# Side-chain replacements in a minibinder against a nitrite reductase small subunit

The surface covered by the binder lay on the small subunit of nitrite reductase (NAD(P)H) from Verrucomicrobiota. It comprised the extended N-terminal segment, which offered a backbone edge for strand pairing, and a neighbouring patch on strands near the C-terminus.

Target sequence: MKKVAQTPFNKICEMNDIPHNAGVCALVDGKQIALFRIGDENELYAISNYDPFSKANVISRGIVGTMGEIPKVASPIYKQQFNLTNGQCIDNPKVSIPTYPIREQGGVVYVSAIENC

Starting minibinder, 70 residues: GEPTLSDLGFSEEDQEKFFEADEINIPLDENGQILYISLDGYEVEIKEKFSKKEAKEYVEFIERLAAENQ

Predicted starting complex, target first:
């Protein structure tokens, strides 16, 4: 049986409003979502701004990096690292934070507050 | 008349992917515009902008067509 779903997206900003290899925080349908623009291909990631270890909304201020091909962000408080593709804490895999759909079209960034599964 | 997949810009390959797909996702912006159509992760870009009424009709068409072709 085919399953059809509609996913609401909000127009958030222009691509260039997100600093290269860094993050910004956006408010998307009442949720604080950290947005990152990474690498030469301008790959976009959207992840919860809430750091469960420090209990603060600080992920957007984190330091971006890679582990092999895996993009990651280190929270500024306790330096816990989250895989930007799936939200999993790298050093504590039983802890994850939500990721969100994000894409660019025509220079404009769209984000959904419906978290990825 | 009724919309068709070709009206949405689906190529023959895109249409084959539609009938093969198990999960179809329709990303919509705040104005109800269709951004693209995902067919098990295969993306069909929607280059045309539709009126709000047309976009709603196309979403309903996709849902009906999917229901008919389970």
């Amino acid at each position: 049986m085919k399953k059809v779903a509609q996913t609401p997206f909000n127009k958030i900003c222009e691509m260039n409003d997100i600093p290269h290899n860094a993050g910004v925080c956006a408010l998307v349908d009442g949720k604080q979502i950290a947005l990152f623009r990474i690498g030469d291909e301008n790959e976009l990631y959207a992840i919860s701004n809430y750091d469960p270890f420090s209990k603060a909304n600080v992920i957007s201020r984190g330091i971006v990096g890679t582990m092999g091909e895996i993009p990651k962000v280190a929270s500024p408080i306790y330096k816990q690292q989250f895989n930007l593709t799936n939200g999993q804490c790298i050093d504590n895999p039983k802890v994850s934070i939500p990721t969100y759909p994000i894409r660019e079209q025509g220079g404009v960034v769209y984000v959904s507050a419906i978290e990825n599964c | 008349g009724e919309p068709t997949l070709s009206d949405l810009g689906f190529s023959e390959e895109d249409q084959e992917k539609f009938f093969e797909a198990d999960e179809i996702n329709i990303p919509l912006d705040e104005n109800g515009q269709i951004l693209y159509i995902s067919l098990d992760g295969y993306e069909v870009e929607i280059k045309e902008k539709f009126s709000k009424k047309e976009a709603k009709e196309y979403v309903e068409f996709i849902e009906r067509l999917a229901a008919e072709n389970q």

All structures and binding outcomes described here were predicted by computation, and none came from an assay.

In the starting model, the binder's first strand and its flanking loops paired with the target backbone from Lys3 to Phe9. Its second and third strands faced target Phe9, Arg103 and Tyr110, while its second helix lay against target Lys2, Val4 and Gln6. A script chose each replacement in the binder, and each mutant was compared with the baseline, the best design up to that point.

## 1. Mutant p.Ala66Gly

Binder Ala66, in the second helix, rested against target Lys2. Predicted affinity following p.Ala66Gly turned out lower, and alanine was kept. The mutant could not be placed reliably on the target. Glycine removes the contacting methyl group and tends to destabilize helices, and either effect may have contributed.

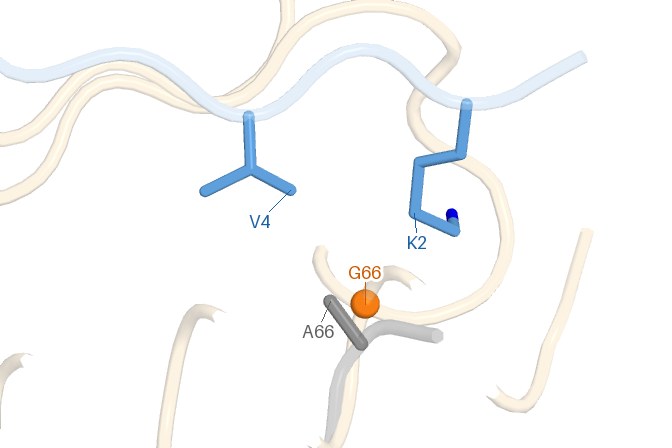
The p.Ala66Gly site, with the old side chain in gray, the new residue in orange, and target Lys2 and Val4 in blue. Each close-up shows one of several predicted models, with close polar atoms joined by dashes; the text goes by what most predictions agree on, which may be fewer bonds.

## 2. Mutant p.Glu30Lys

Binder Glu30, in the loop after the first strand, formed a main-chain hydrogen bond with target Phe9 and touched Asn10. When placed in the baseline, p.Glu30Lys shifted predicted binding unfavorably and was discarded. No dependable bound arrangement emerged, although the reversed charge may have been repelled by nearby target Lys11.

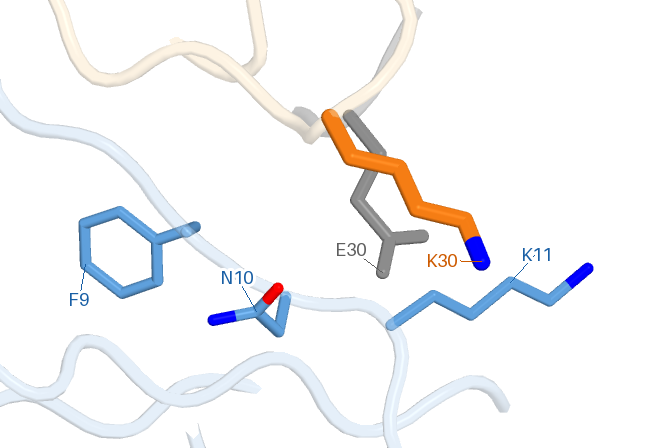
The p.Glu30Lys site beside target Phe9, Asn10 and Lys11.

## 3. Mutant p.Tyr36Trp

Binder Tyr36, on the second strand, lay against target Arg103. Modeling suggested that, upon p.Tyr36Trp, the binder gained affinity, and this mutant became the baseline. Tryptophan kept the Arg103 contact and also reached target Phe9, while binder Asp29 lost contact with target Tyr110. The larger indole ring probably helped by spanning the arginine and the aromatic surface beside it.

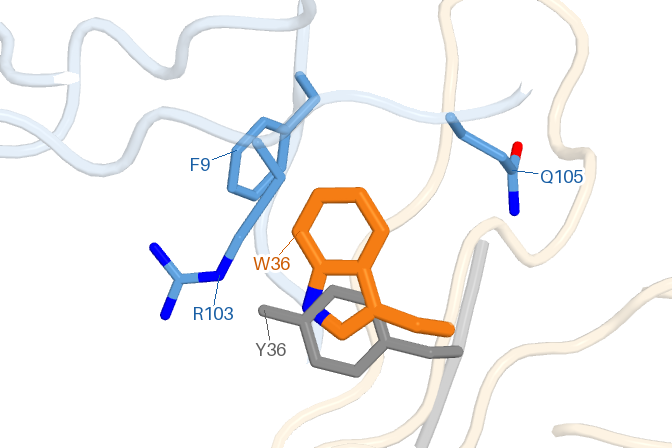
The p.Tyr36Trp replacement with target Phe9, Arg103 and Gln105.

## 4. Mutant p.Ile24Ala

Binder Ile24, on the first strand, paired with the backbone of target Lys3 and Ala5 and set its side chain against Val4. Computed affinity after p.Ile24Ala was far lower, so isoleucine stayed. The model gave no trustworthy complex. Alanine can make the same backbone bonds, which suggested that isoleucine mattered for its hydrophobic bulk or its preference for strands.

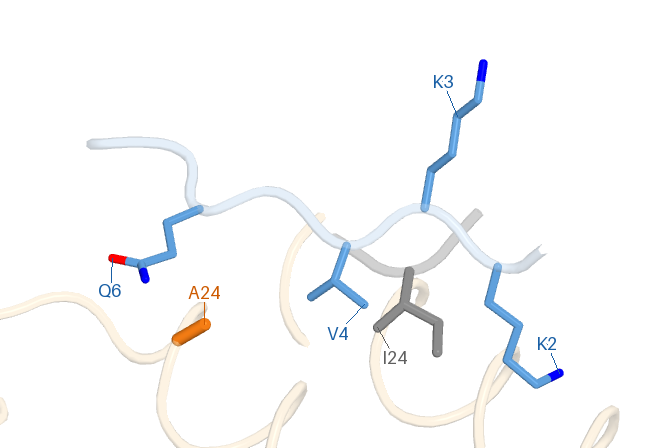
The p.Ile24Ala mutant superposed on the baseline pose, with target Lys2, Lys3, Val4 and Gln6.

## 5. Mutant p.Glu43Pro

Binder Glu43, on the third strand, lay alongside target Arg103 and formed a salt bridge with it. Introducing p.Glu43Pro produced a large favorable shift in predicted binding, and the replacement was carried forward.

Proline still touched Arg103, while binder Glu45 took over the salt bridge and hydrogen-bonded to target Gln105. Binder Ile26 lost its contact with target Val4. Proline may have restrained the local backbone in a shape that let the better-placed glutamate engage the target.

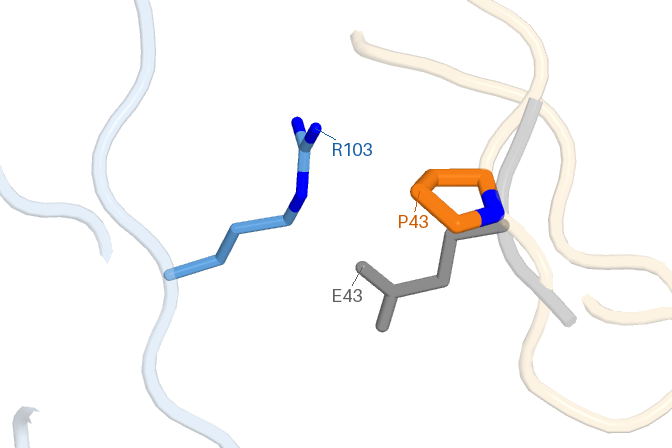
The p.Glu43Pro replacement next to target Arg103.

## 6. Mutant p.Asp22Trp

Binder Asp22, in the loop before the first strand, shared a main-chain hydrogen bond with target Lys3. Modeling indicated that the binder lost much of its affinity upon p.Asp22Trp, and the baseline stood. No reliable set of contacts was available to explain this. Aspartate often stabilizes turns, and a bulky ring may have disturbed the entry into the pairing strand.

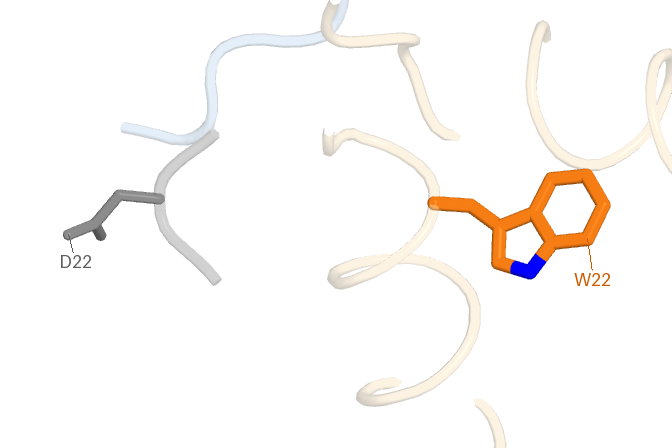
The p.Asp22Trp site, with the mutant overlaid on the baseline pose.

## 7. Mutant p.Leu35Ile

Binder Leu35, on the second strand, nestled against target Phe9 and Tyr110 and made a backbone hydrogen bond to Gln105. Predicted affinity following p.Leu35Ile proved far lower, and leucine was retained. The mutant's position on the target was uncertain. Because the two residues are isomers, shape was the likely cause: isoleucine branches closer to the backbone and may have fitted the aromatic pair poorly.

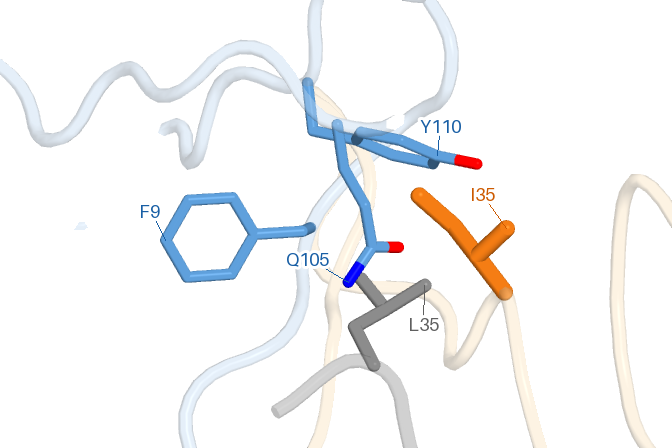
The p.Leu35Ile mutant superposed on the baseline pose, with target Phe9, Gln105 and Tyr110.

## 8. Mutant p.Ile26His

Binder Ile26, midway along the first strand, paired with the backbone of target Ala5 and Thr7 and touched Gln6. Placed in the baseline, p.Ile26His shifted computed binding sharply for the worse and was not adopted. No convincing complex was obtained. A polar imidazole was probably a poor substitute for a branched aliphatic group that supported both the strand and its packing.

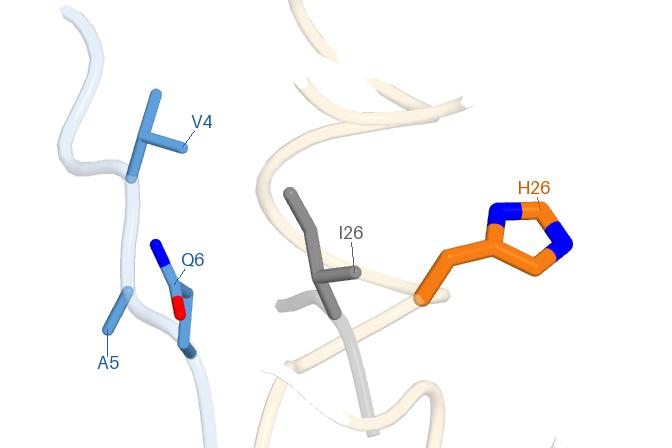
The p.Ile26His mutant overlaid on the baseline pose, with target Val4, Ala5 and Gln6.

## 9. Mutant p.Leu28Lys

Binder Leu28 continued the first strand's backbone pairing at target Thr7 and Phe9, and also leaned on Gln6. Modeling suggested a large loss of affinity upon p.Leu28Lys, leaving the baseline as it was. The binding mode could not be established. Lysine plausibly brought a charge into a sheltered position, where shedding its water would be costly.

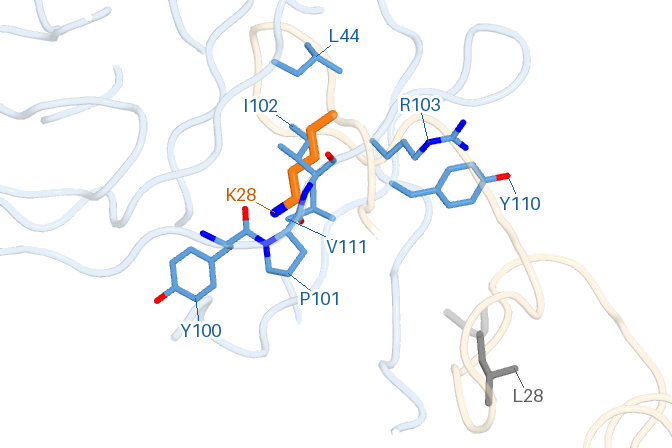
The p.Leu28Lys mutant superposed on the baseline pose, with target residues including Tyr100, Ile102, Arg103 and Tyr110.

## 10. Mutant p.Pro27Ala

Binder Pro27, within the first strand, sat against target Phe9. Predicted affinity following p.Pro27Ala turned out higher, and the mutant became the new baseline.

Alanine preserved the Phe9 contact. Elsewhere, binder Gln70 gained a hydrogen bond to the backbone of target Lys2, binder Asn25 lost one to the backbone of target Ala5, and binder Glu45 exchanged its hydrogen bond to target Gln105 for simple packing. These mixed changes did not clearly explain the gain, but removing proline may have allowed a more regular strand.

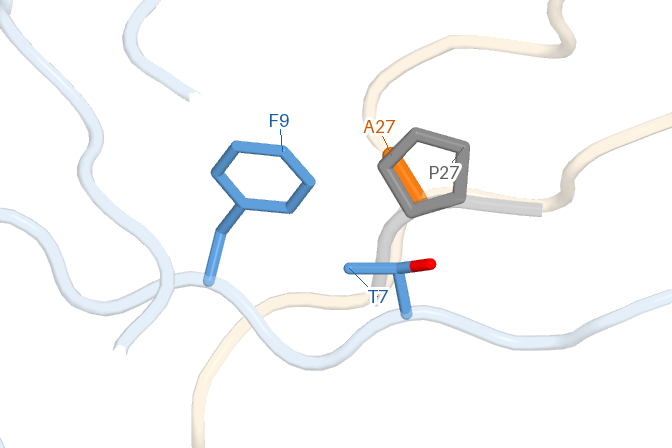
The p.Pro27Ala replacement beside target Thr7 and Phe9.

## 11. Mutant p.Gln70Ile

Gln70, the binder's C-terminal residue, touched target Met1 and hydrogen-bonded to the Lys2 backbone. In the baseline, p.Gln70Ile left predicted binding about where it was, and glutamine was kept. Isoleucine still met Met1 but gave up the hydrogen bond, while binder Glu23 and Ile24 gained contacts with target Lys3 and Lys2, respectively. The terminal bond may have been worth little, or the added packing may have offset it.

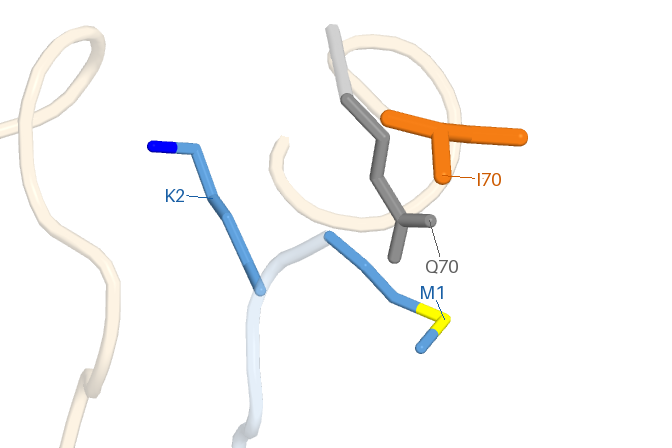
The p.Gln70Ile replacement with target Met1 and Lys2.

## 12. Mutant p.Trp36His

By this stage, binder Trp36 contacted target Phe9, Arg103 and Tyr110. According to the model, the binder lost a great deal of affinity upon p.Trp36His, so tryptophan remained.

Histidine reached only Arg103. Binder Leu35 lost its bond to target Gln105, Pro43 parted from target Arg103, and Ile26 moved from target Gln6 to Val4, which binder Ile62 and Glu63 now also touched. The smaller, more polar ring apparently could not cover the aromatic patch.

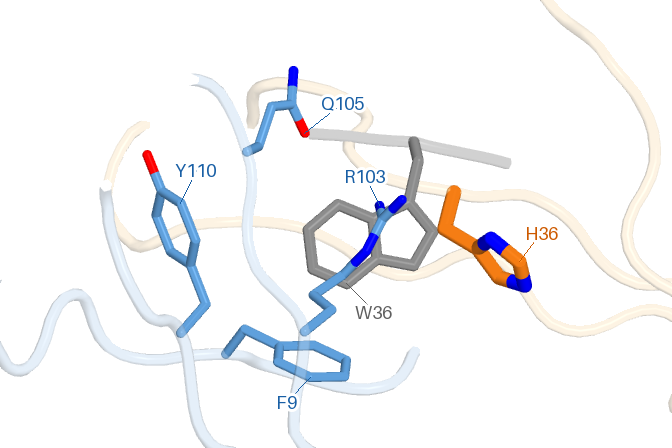
The p.Trp36His replacement among target Phe9, Arg103, Gln105 and Tyr110.

## 13. Mutant p.Leu35Phe

Binder Leu35 still lay against target Phe9 and Tyr110, with its backbone bonded to Gln105. Computed affinity after p.Leu35Phe was much lower, and the replacement was rejected.

Phenylalanine touched both aromatic residues but lost the Gln105 bond. Binder Trp36 separated from target Tyr110, Pro43 from target Arg103 and Ile26 from target Gln6, while binder Ile26 and Glu63 met target Val4. The larger ring may have kept its own packing by displacing its neighbours.

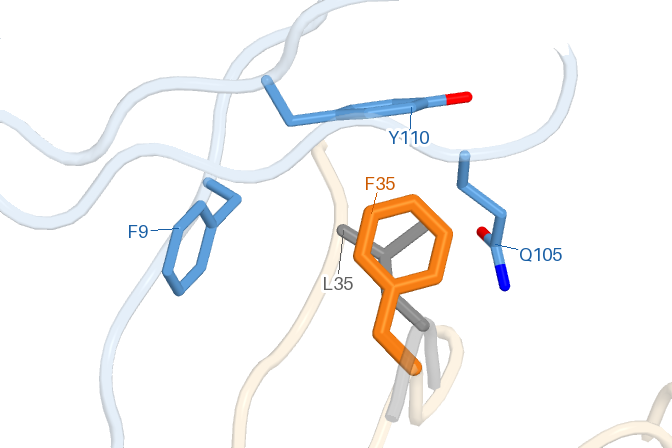
The p.Leu35Phe replacement with target Phe9, Gln105 and Tyr110.

## 14. Mutant p.Leu35Ala

The p.Leu35Ala replacement shortened the same binder side chain, which faced target Phe9 and Tyr110, to a methyl group. It caused a large unfavorable shift in predicted binding, and leucine again stayed.

Alanine lost both aromatic contacts and only grazed target Gln105. The salt bridge from binder Glu45 to target Arg103 also disappeared, although binder Ile26 and Glu63 gained contact with target Val4. Together with the isoleucine and phenylalanine mutants, this implied a site sensitive to both volume and shape.

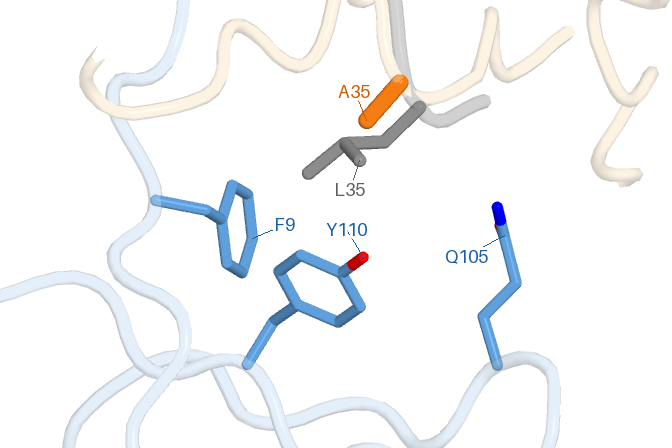
The p.Leu35Ala site facing target Phe9, Gln105 and Tyr110.

## 15. Mutant p.Pro43Glu

Binder Pro43 rested on target Arg103, and p.Pro43Glu restored the starting residue. Modeling suggested that the binder lost affinity upon this reversion, so proline was retained.

Glu43 touched Arg103 and recovered its salt bridge, but binder Glu45 lost its own. Binder Ile26 also left target Gln6, Gln70 lost its bond to target Lys2, and Glu63 gained contact with target Val4. The exchange supported the inference that Arg103 was better served by Pro43 and Glu45 together.

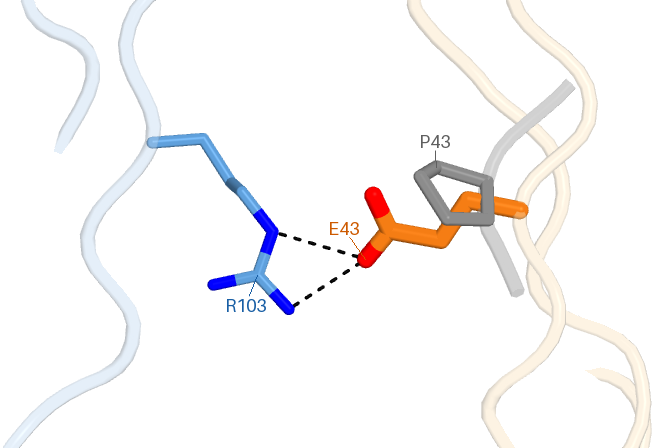
The p.Pro43Glu replacement beside target Arg103.

## 16. Mutant p.Glu63Asp

Binder Glu63, in the second helix, hydrogen-bonded to target Gln6. Predicted affinity following p.Glu63Asp turned out essentially unchanged, and the baseline was kept. The shorter aspartate lost that bond and only brushed target Val4. The contact of binder Ile26 with target Gln6 and the bond from binder Gln70 to target Lys2 also lapsed, suggesting that none of these interactions was decisive.

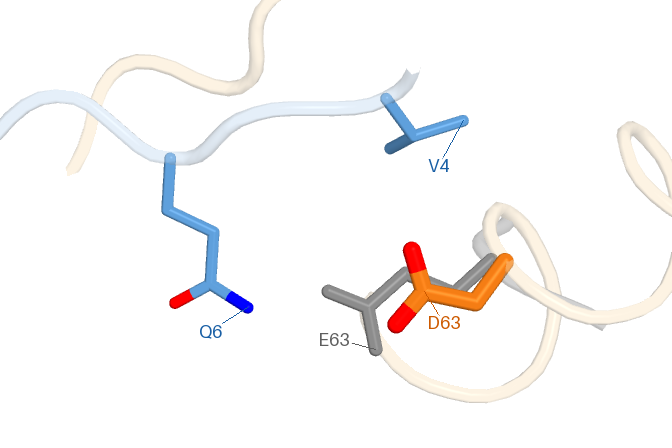
The p.Glu63Asp replacement with target Val4 and Gln6.

## The resulting design and the target's preferences

The best design carried p.Tyr36Trp, p.Glu43Pro and p.Pro27Ala. It was predicted to bind far better than the starting design, and its interface was modeled with confidence.

Final sequence: GEPTLSDLGFSEEDQEKFFEADEINIALDENGQILWISLDGYPVEIKEKFSKKEAKEYVEFIERLAAENQ

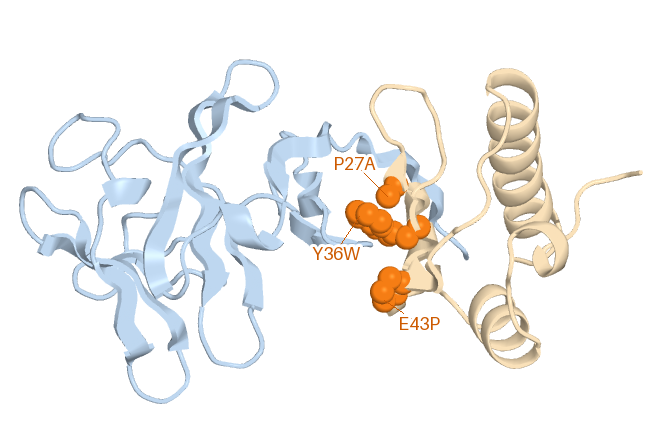
The whole final complex, with the target in pale blue, the binder in pale orange, and side chains that differ from the start as orange spheres.

The predictions favored a binder strand paired with the target backbone from Lys3 to Phe9. Along it, they favored the hydrophobic side chains of binder Ile24, Ile26 and Leu28 over the small, polar and charged alternatives respectively tried, and alanine over proline at position 27.

Against target Phe9, Arg103 and Tyr110, they favored leucine specifically at binder position 35 and the broad ring of tryptophan at 36, ahead of tyrosine or histidine. Target Arg103 was best accommodated by packing from binder Pro43 and a salt bridge from Glu45.

Binder positions 63 and 70 each tolerated the one replacement tested, despite losing a hydrogen bond. The changes to avoid, according to the predictions, were a bulky aromatic at 22, lysine at 30, glycine at 66, and any of the tested departures from the close hydrophobic fit of Ile24, Ile26, Leu28, Leu35 and Trp36.